# Substitutions in a minibinder against 5-formyltetrahydrofolate cyclo-ligase

The target was 5-formyltetrahydrofolate cyclo-ligase from *Jeotgalibacillus*.

Target sequence: MDKKSIRLQMQDQLKNLPEQKKIYYTETIQRKIMAGSEWQQSEVIAITISRGSEIDTIALITAALNQGKKICVPRCEPATKTLFFHYITSLEDAKPSFYGLLEPKAHLPLADKSEIDLVVVPGLAFSRSGYRIGFGGGYYDRFLKDYTGQSISMAYSFQVIHEVFAESFDIPVMKIFTEEELITGSALL

Starting binder sequence: EDDIYRFYEIIQVLDEKDSDLFFKLFEEFKKTGVISPEFEAFMATLPPEDQATFRRVLKEVLQ

All structures were predicted, and every binding outcome was computed from their interfaces rather than measured.

## Mutant 1

In the presence of Val13→His, predicted binding appeared diminished, so the starting design remained the running best. Val13, in binder helix 1, had nestled against target Arg7, Leu8 and Gln11. The mutant could not be placed reliably on the target, perhaps because a bulkier, polar ring fitted this spot poorly.

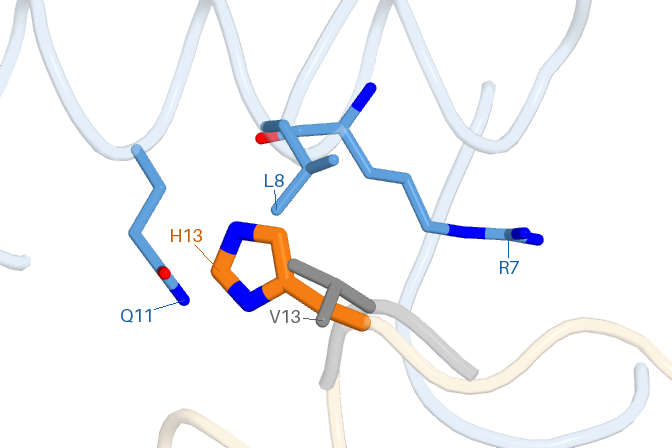
Val13→His overlaid on the earlier pose, with the old side chain gray, the new one orange and target Arg7, Leu8 and Gln11 blue. Here and below, any dashes link polar atoms that lie close in one sampled model; a bond that most other predictions lack is treated as absent in the text.

## Mutant 2

For Glu9→Ser, the computed binding verdict was unfavorable. Glu9, in binder helix 1, had lain against target Gln11 and hydrogen-bonded to it through its own backbone. Serine may have been too short to preserve the packing, although the mutant's pose was uncertain.

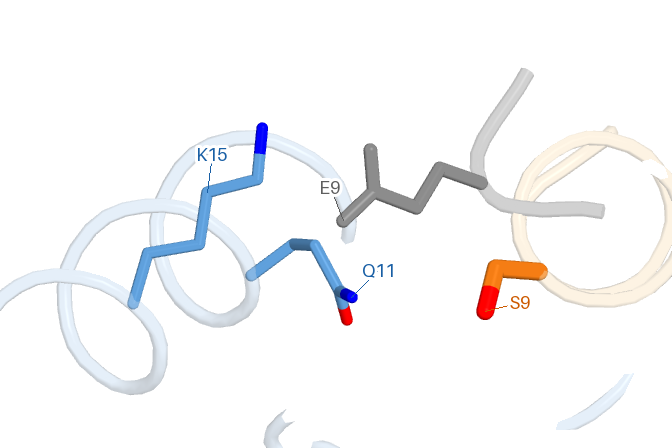
Glu9→Ser with target Gln11 and Lys15.

## Mutant 3

Against Phe7→Val with Asp20→Lys, the running best remained the better predicted binder. Binder Phe7 had only grazed target Phe98, while Asp20 in binder helix 2 had formed a salt bridge with target Lys81. No dependable pose emerged. Repulsion between the lysines was a plausible cause, but neither substitution was tested alone.

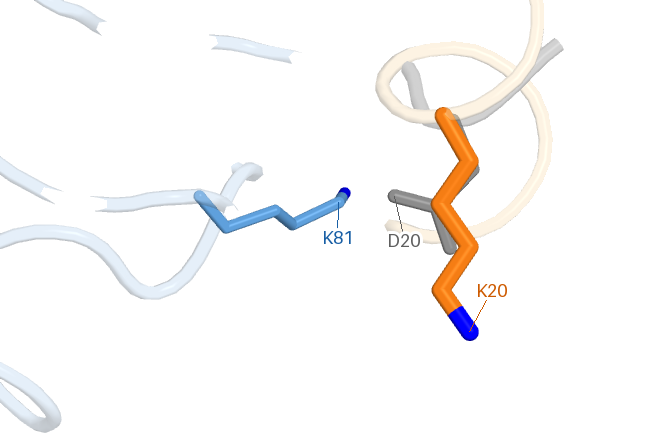
Asp20→Lys with target Lys81.

## Mutant 4

Predicted binding with Phe7→Leu and Asp20→Gln held about level, and the running best was retained. Leu7 still only brushed target Phe98, and Gln20 rested against target Lys81 without a salt bridge. Binder Tyr8, Ile11 and Glu16 gained packing against target Leu101, Phe135 and Gly136, respectively. The bridge therefore seemed replaceable by a neutral contact in this setting.

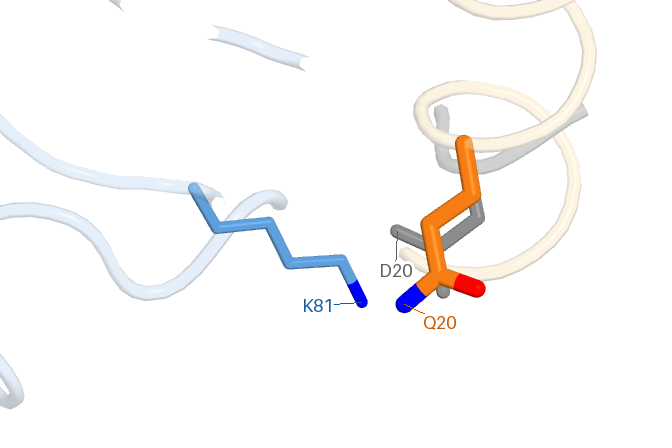
Asp20→Gln with target Lys81.

## Mutant 5

The Ile4→Leu, Phe7→Gln mutant looked like a better predicted binder and became the running best. In helix 1, Leu4 preserved the nonpolar contact with target Phe98, while Gln7 replaced a marginal contact with a hydrogen bond to that residue's backbone. Binder Glu9 lost its packing against target Gln11. The new amide may have anchored the target loop, though its effect could not be separated from that of Leu4.

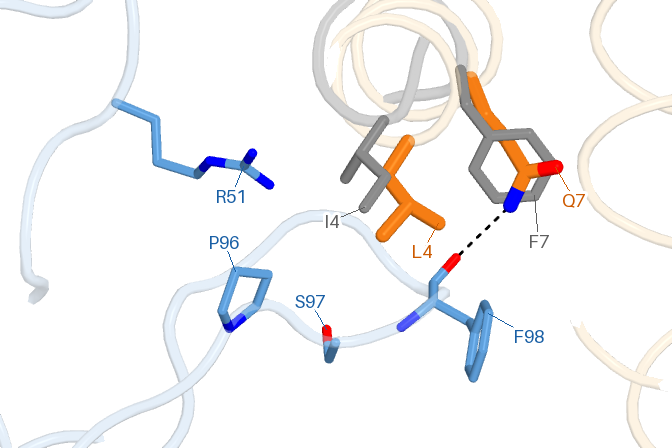
Ile4→Leu and Phe7→Gln with target Arg51, Pro96, Ser97 and Phe98.

## Mutant 6

With Glu9→Gln, Phe22→Lys and Phe26→Val present, modelled binding appeared greatly diminished. In the running best, Glu9 formed a salt bridge with target Lys15. In binder helix 2, Phe22 met target Tyr99, and Phe26 met target Phe98 and Tyr99. Removing the charge and both rings may explain why the mutant found no convincing placement.

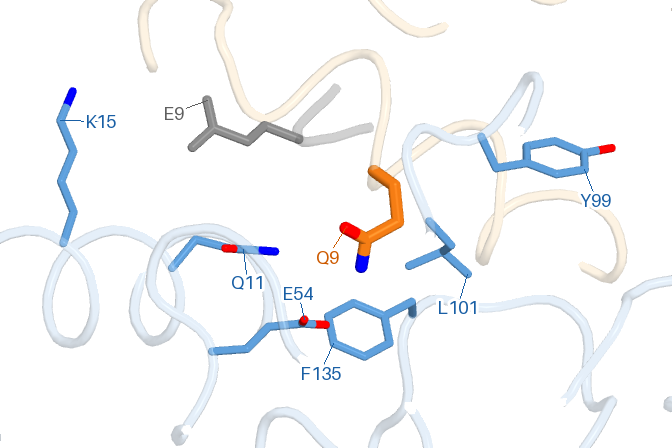
Glu9→Gln with target residues including Gln11 and Lys15.

## Mutant 7

For Tyr8→Trp, Val13→Glu and Glu16→Lys, the predicted verdict was strongly unfavorable. Binder Tyr8 had hydrogen-bonded to target Glu54 and lain against target Gly100, whereas binder Glu16 had scarcely reached target Gly137. The new pose was unreliable. Loss of the tyrosine hydroxyl and a charge at position 13, beside nonpolar target Leu8, were both possible causes.

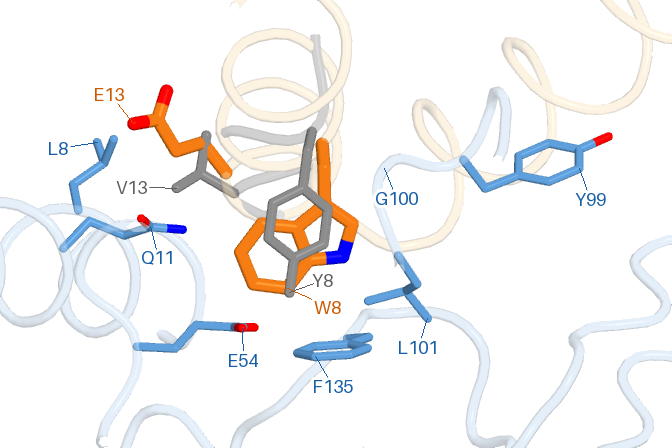
Tyr8→Trp and Val13→Glu with target residues including Leu8, Gln11, Glu54 and Gly100.

## Mutant 8

Against Tyr8→Met, Leu14→Ala and Val34→Glu, the running best was predicted to be by far the better binder. In the binder's loops, Leu14 had only skimmed target Arg7, and Val34 had made no lasting contact. Methionine could not reproduce the hydroxyl's bond to target Glu54, but without a trustworthy pose, effects on the loops remained possible too.

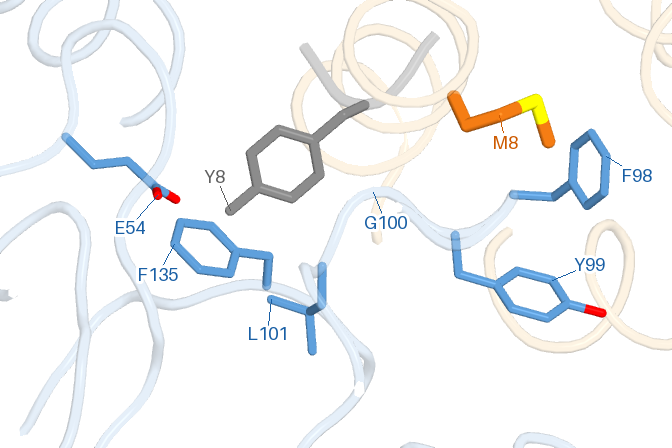
Tyr8→Met overlaid on the earlier pose, with target residues including Glu54, Gly100 and Leu101.

## Mutant 9

Computed binding with Glu9→Leu and Phe26→Leu worsened sharply. Leu9 had no charge to pair with target Lys15, and Leu26 had no ring to lay against target Phe98 and Tyr99. The mutant's position was unresolved, and hydrophobicity alone seemed insufficient at one or both sites.

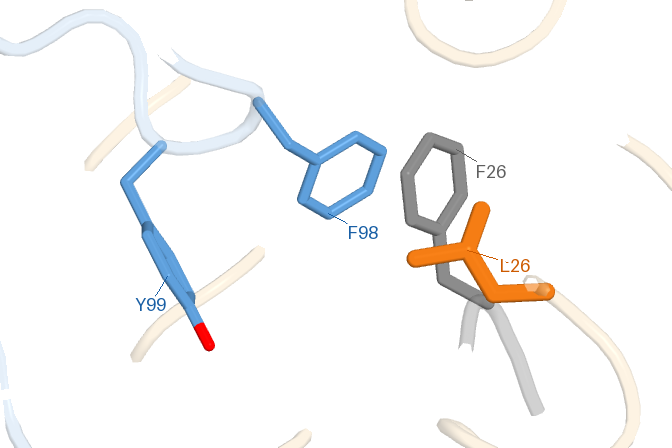
Phe26→Leu with target Phe98 and Tyr99.

## Mutant 10

The Asp15→Asn mutant looked like a far worse predicted binder than the running best. Asp15, in the binder loop after helix 1, had made only glancing contact with target Arg7, yet its replacement left no reliable pose. The contacts did not explain this. Longer-range attraction or the loop's shape may have depended on the carboxylate.

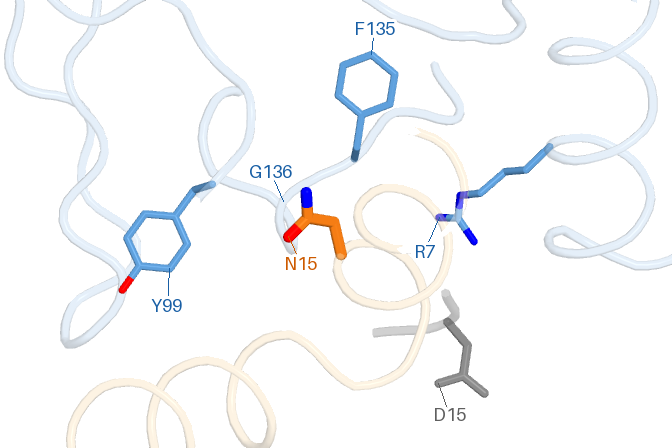
Asp15→Asn overlaid on the earlier pose, with target Arg7, Tyr99, Phe135 and Gly136.

## Mutant 11

In the presence of Phe54→Met, predicted binding appeared enhanced, and the substitution was carried forward. Neither side chain at this helix 4 position made steady contact with the target, but binder Ile11 gained packing against target Tyr99. The benefit was presumably indirect, perhaps because flexible methionine let the helices settle differently.

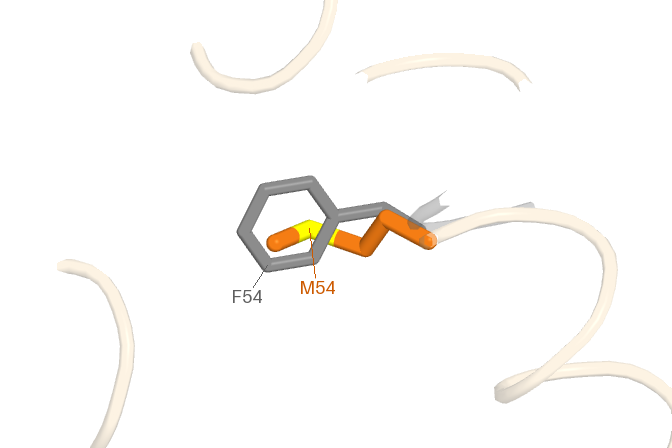
Phe54→Met, with no target residue near enough to be drawn.

## Mutant 12

For Glu9→Val with Phe23→Val, the computed verdict was strongly unfavorable. Phe23, in binder helix 2, had spanned target Pro78, Tyr99 and Phe135. Valine probably could not fill that space, and at position 9 it removed the charge that paired with target Lys15. Its low helix propensity may also have contributed, although the mutant's placement was too uncertain to tell.

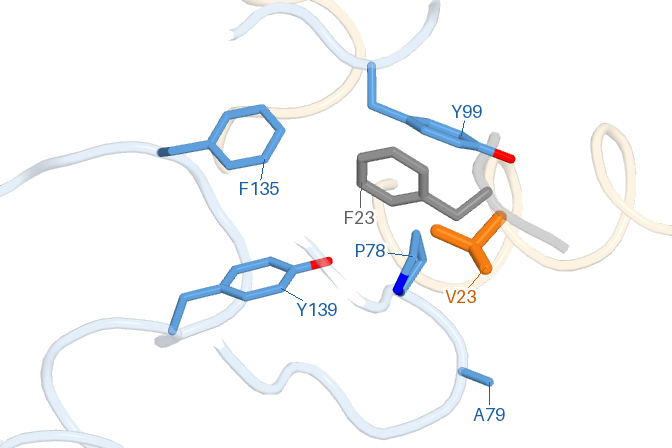
Phe23→Val overlaid on the earlier pose, with target residues including Pro78, Tyr99 and Phe135.

## Mutant 13

Against Leu4→Gly, Ser19→Glu and Ala52→Glu, the running best remained much the better predicted binder. Gly4 gave up the packing against target Phe98, and position 52 stayed out of the interface. Glu19 hydrogen-bonded to target Tyr99 and the backbone of target Gly137, but binder Phe22 and Glu27 lost their packing and hydrogen bond, respectively, with that tyrosine. The new bonds apparently did not repay these losses, and glycine may also have loosened helix 1.

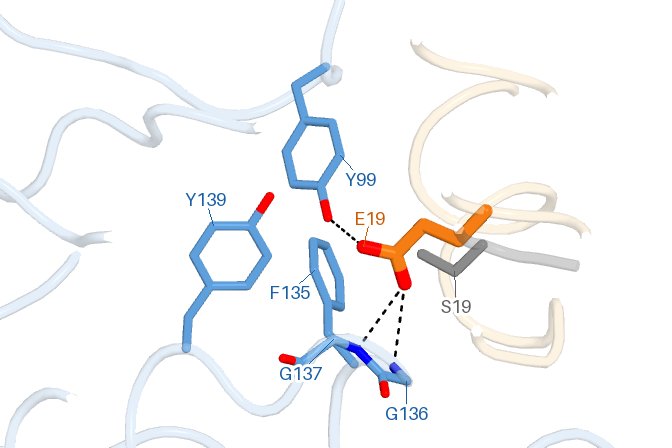
Ser19→Glu with target residues including Tyr99, Gly136 and Gly137.

## Mutant 14

Predicted binding with Ser19→Leu and Glu27→Asp improved, giving a new running best. Where Ser19 had hardly reached target Gly136, Leu19 lay against both it and target Phe135. Asp27 kept the hydrogen bond to target Tyr99 and added packing. Binder Gln7 also gained packing and a bond to that tyrosine's backbone, while binder Ile11 lost its packing there. Together, the substitutions seemed to seat helix 2 more closely.

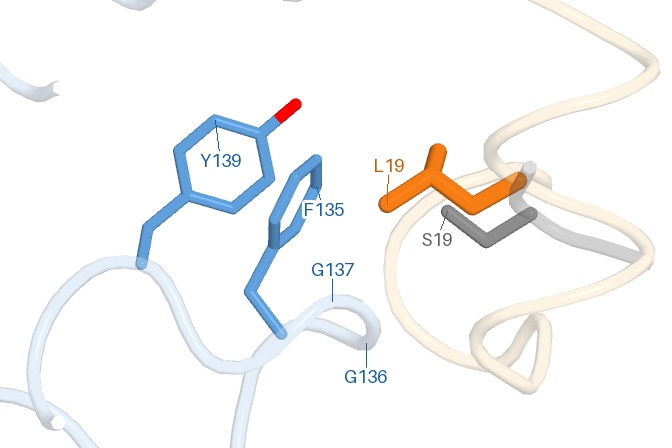
Ser19→Leu with target Phe135, Gly136, Gly137 and Tyr139.

## Mutant 15

The Lys30→Met, Thr53→Val, Glu60→Met mutant looked like a better predicted binder and replaced the running best. Lys30 in helix 2 and Glu60 in helix 4 had made only faint contacts, whereas both methionines settled against target Phe98. Val53 stayed outside the interface, and binder Tyr8 gained packing against target Arg51. Nonpolar chains probably suited the Phe98 ring better than charged ones, though no substitution was isolated.

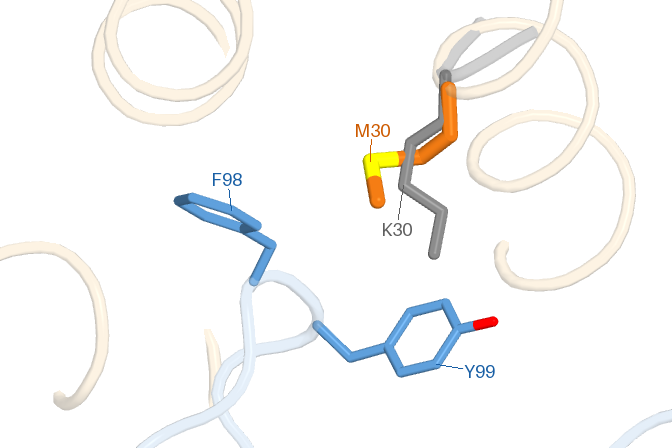
Lys30→Met with target Phe98 and Tyr99.

## Mutant 16

With Tyr5→Lys and Leu19→Asn present, modelled binding appeared greatly diminished. Lys5 kept the contacts with target Arg51 and Gly52 but brought a like charge beside the arginine. Asn19 still met target Gly136 but lost target Phe135. Among other shifts, binder Gln7 released target Tyr99, and binder Ile11 moved there from target Leu101. Both repulsion and lost nonpolar contact may have contributed.

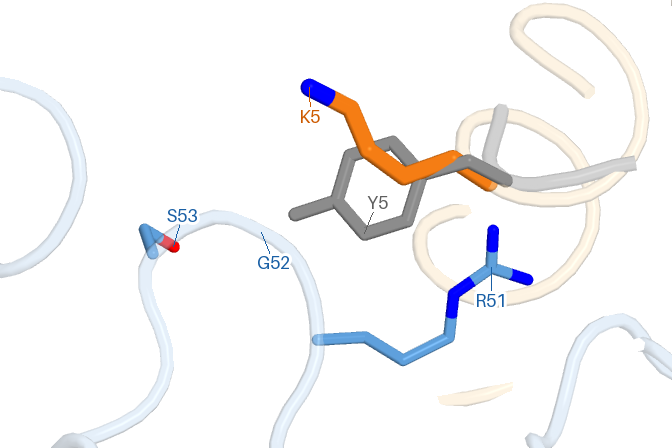
Tyr5→Lys with target Arg51, Gly52 and Ser53.

## Mutant 17

For Tyr8→Met with Phe23→Met, the predicted verdict was strongly unfavorable. Met8 kept its packing partners but lost the hydrogen bond to target Glu54, and Met23 no longer reached target Leu101 or Phe135. Binder Leu4 and Gln7 also lost contact with target Pro96 and Tyr99, respectively. Despite new packing by binder Ile11 and Glu16, methionine seemed a poor replacement for one or both rings.

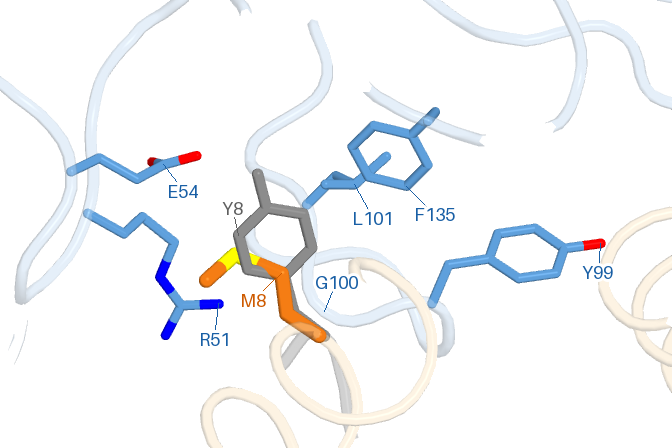
Tyr8→Met with target residues including Arg51, Glu54, Gly100 and Leu101.

## What the predictions favored

The best design was mutant 15, predicted to bind far better than the start and modelled with a confident interface. It carried Ile4→Leu, Phe7→Gln, Ser19→Leu, Glu27→Asp, Lys30→Met, Thr53→Val, Phe54→Met and Glu60→Met.

Final binder sequence: EDDLYRQYEIIQVLDEKDLDLFFKLFDEFMKTGVISPEFEAFMATLPPEDQAVMRRVLKMVLQ

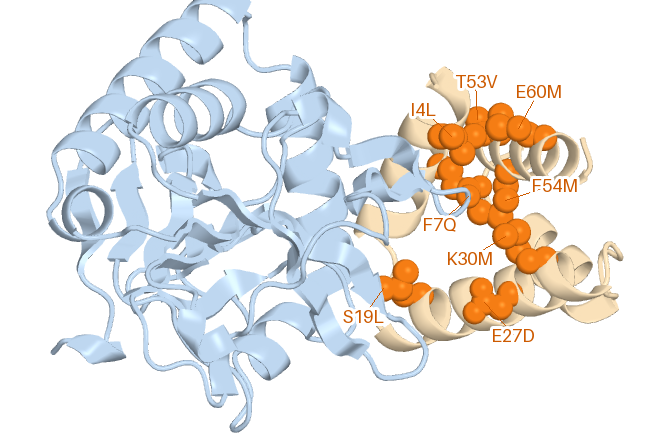
The final complex, with the target pale blue, the binder pale orange and side chains that differ from the start as orange spheres.

The predictions favored a binder that enclosed target Phe98 and Tyr99. Binder Leu4, Phe22, Phe26, Met30, Met60 and Val61 supplied nonpolar packing, while Gln7 and Asp27 supplied hydrogen bonds. Beside target Phe135, the favored designs had an aromatic ring at binder position 23 and an aliphatic chain at 19.

Along binder helix 1, the predictions favored tyrosine at 8 for target Glu54, glutamate at 9 for target Lys15, and compact, nonpolar valine at 13 for target Leu8. Single substitutions also supported binder Asp15 and Met54, despite little or no direct contact.

The changes to avoid, inferred mostly from combined substitutions, were removing the binder's rings at 8, 22, 23 or 26, neutralizing its charge at 9 or 15, and placing lysine beside target Arg51 or Lys81. New hydrogen bonds were not favored when they came with lost packing around target Phe98 and Tyr99.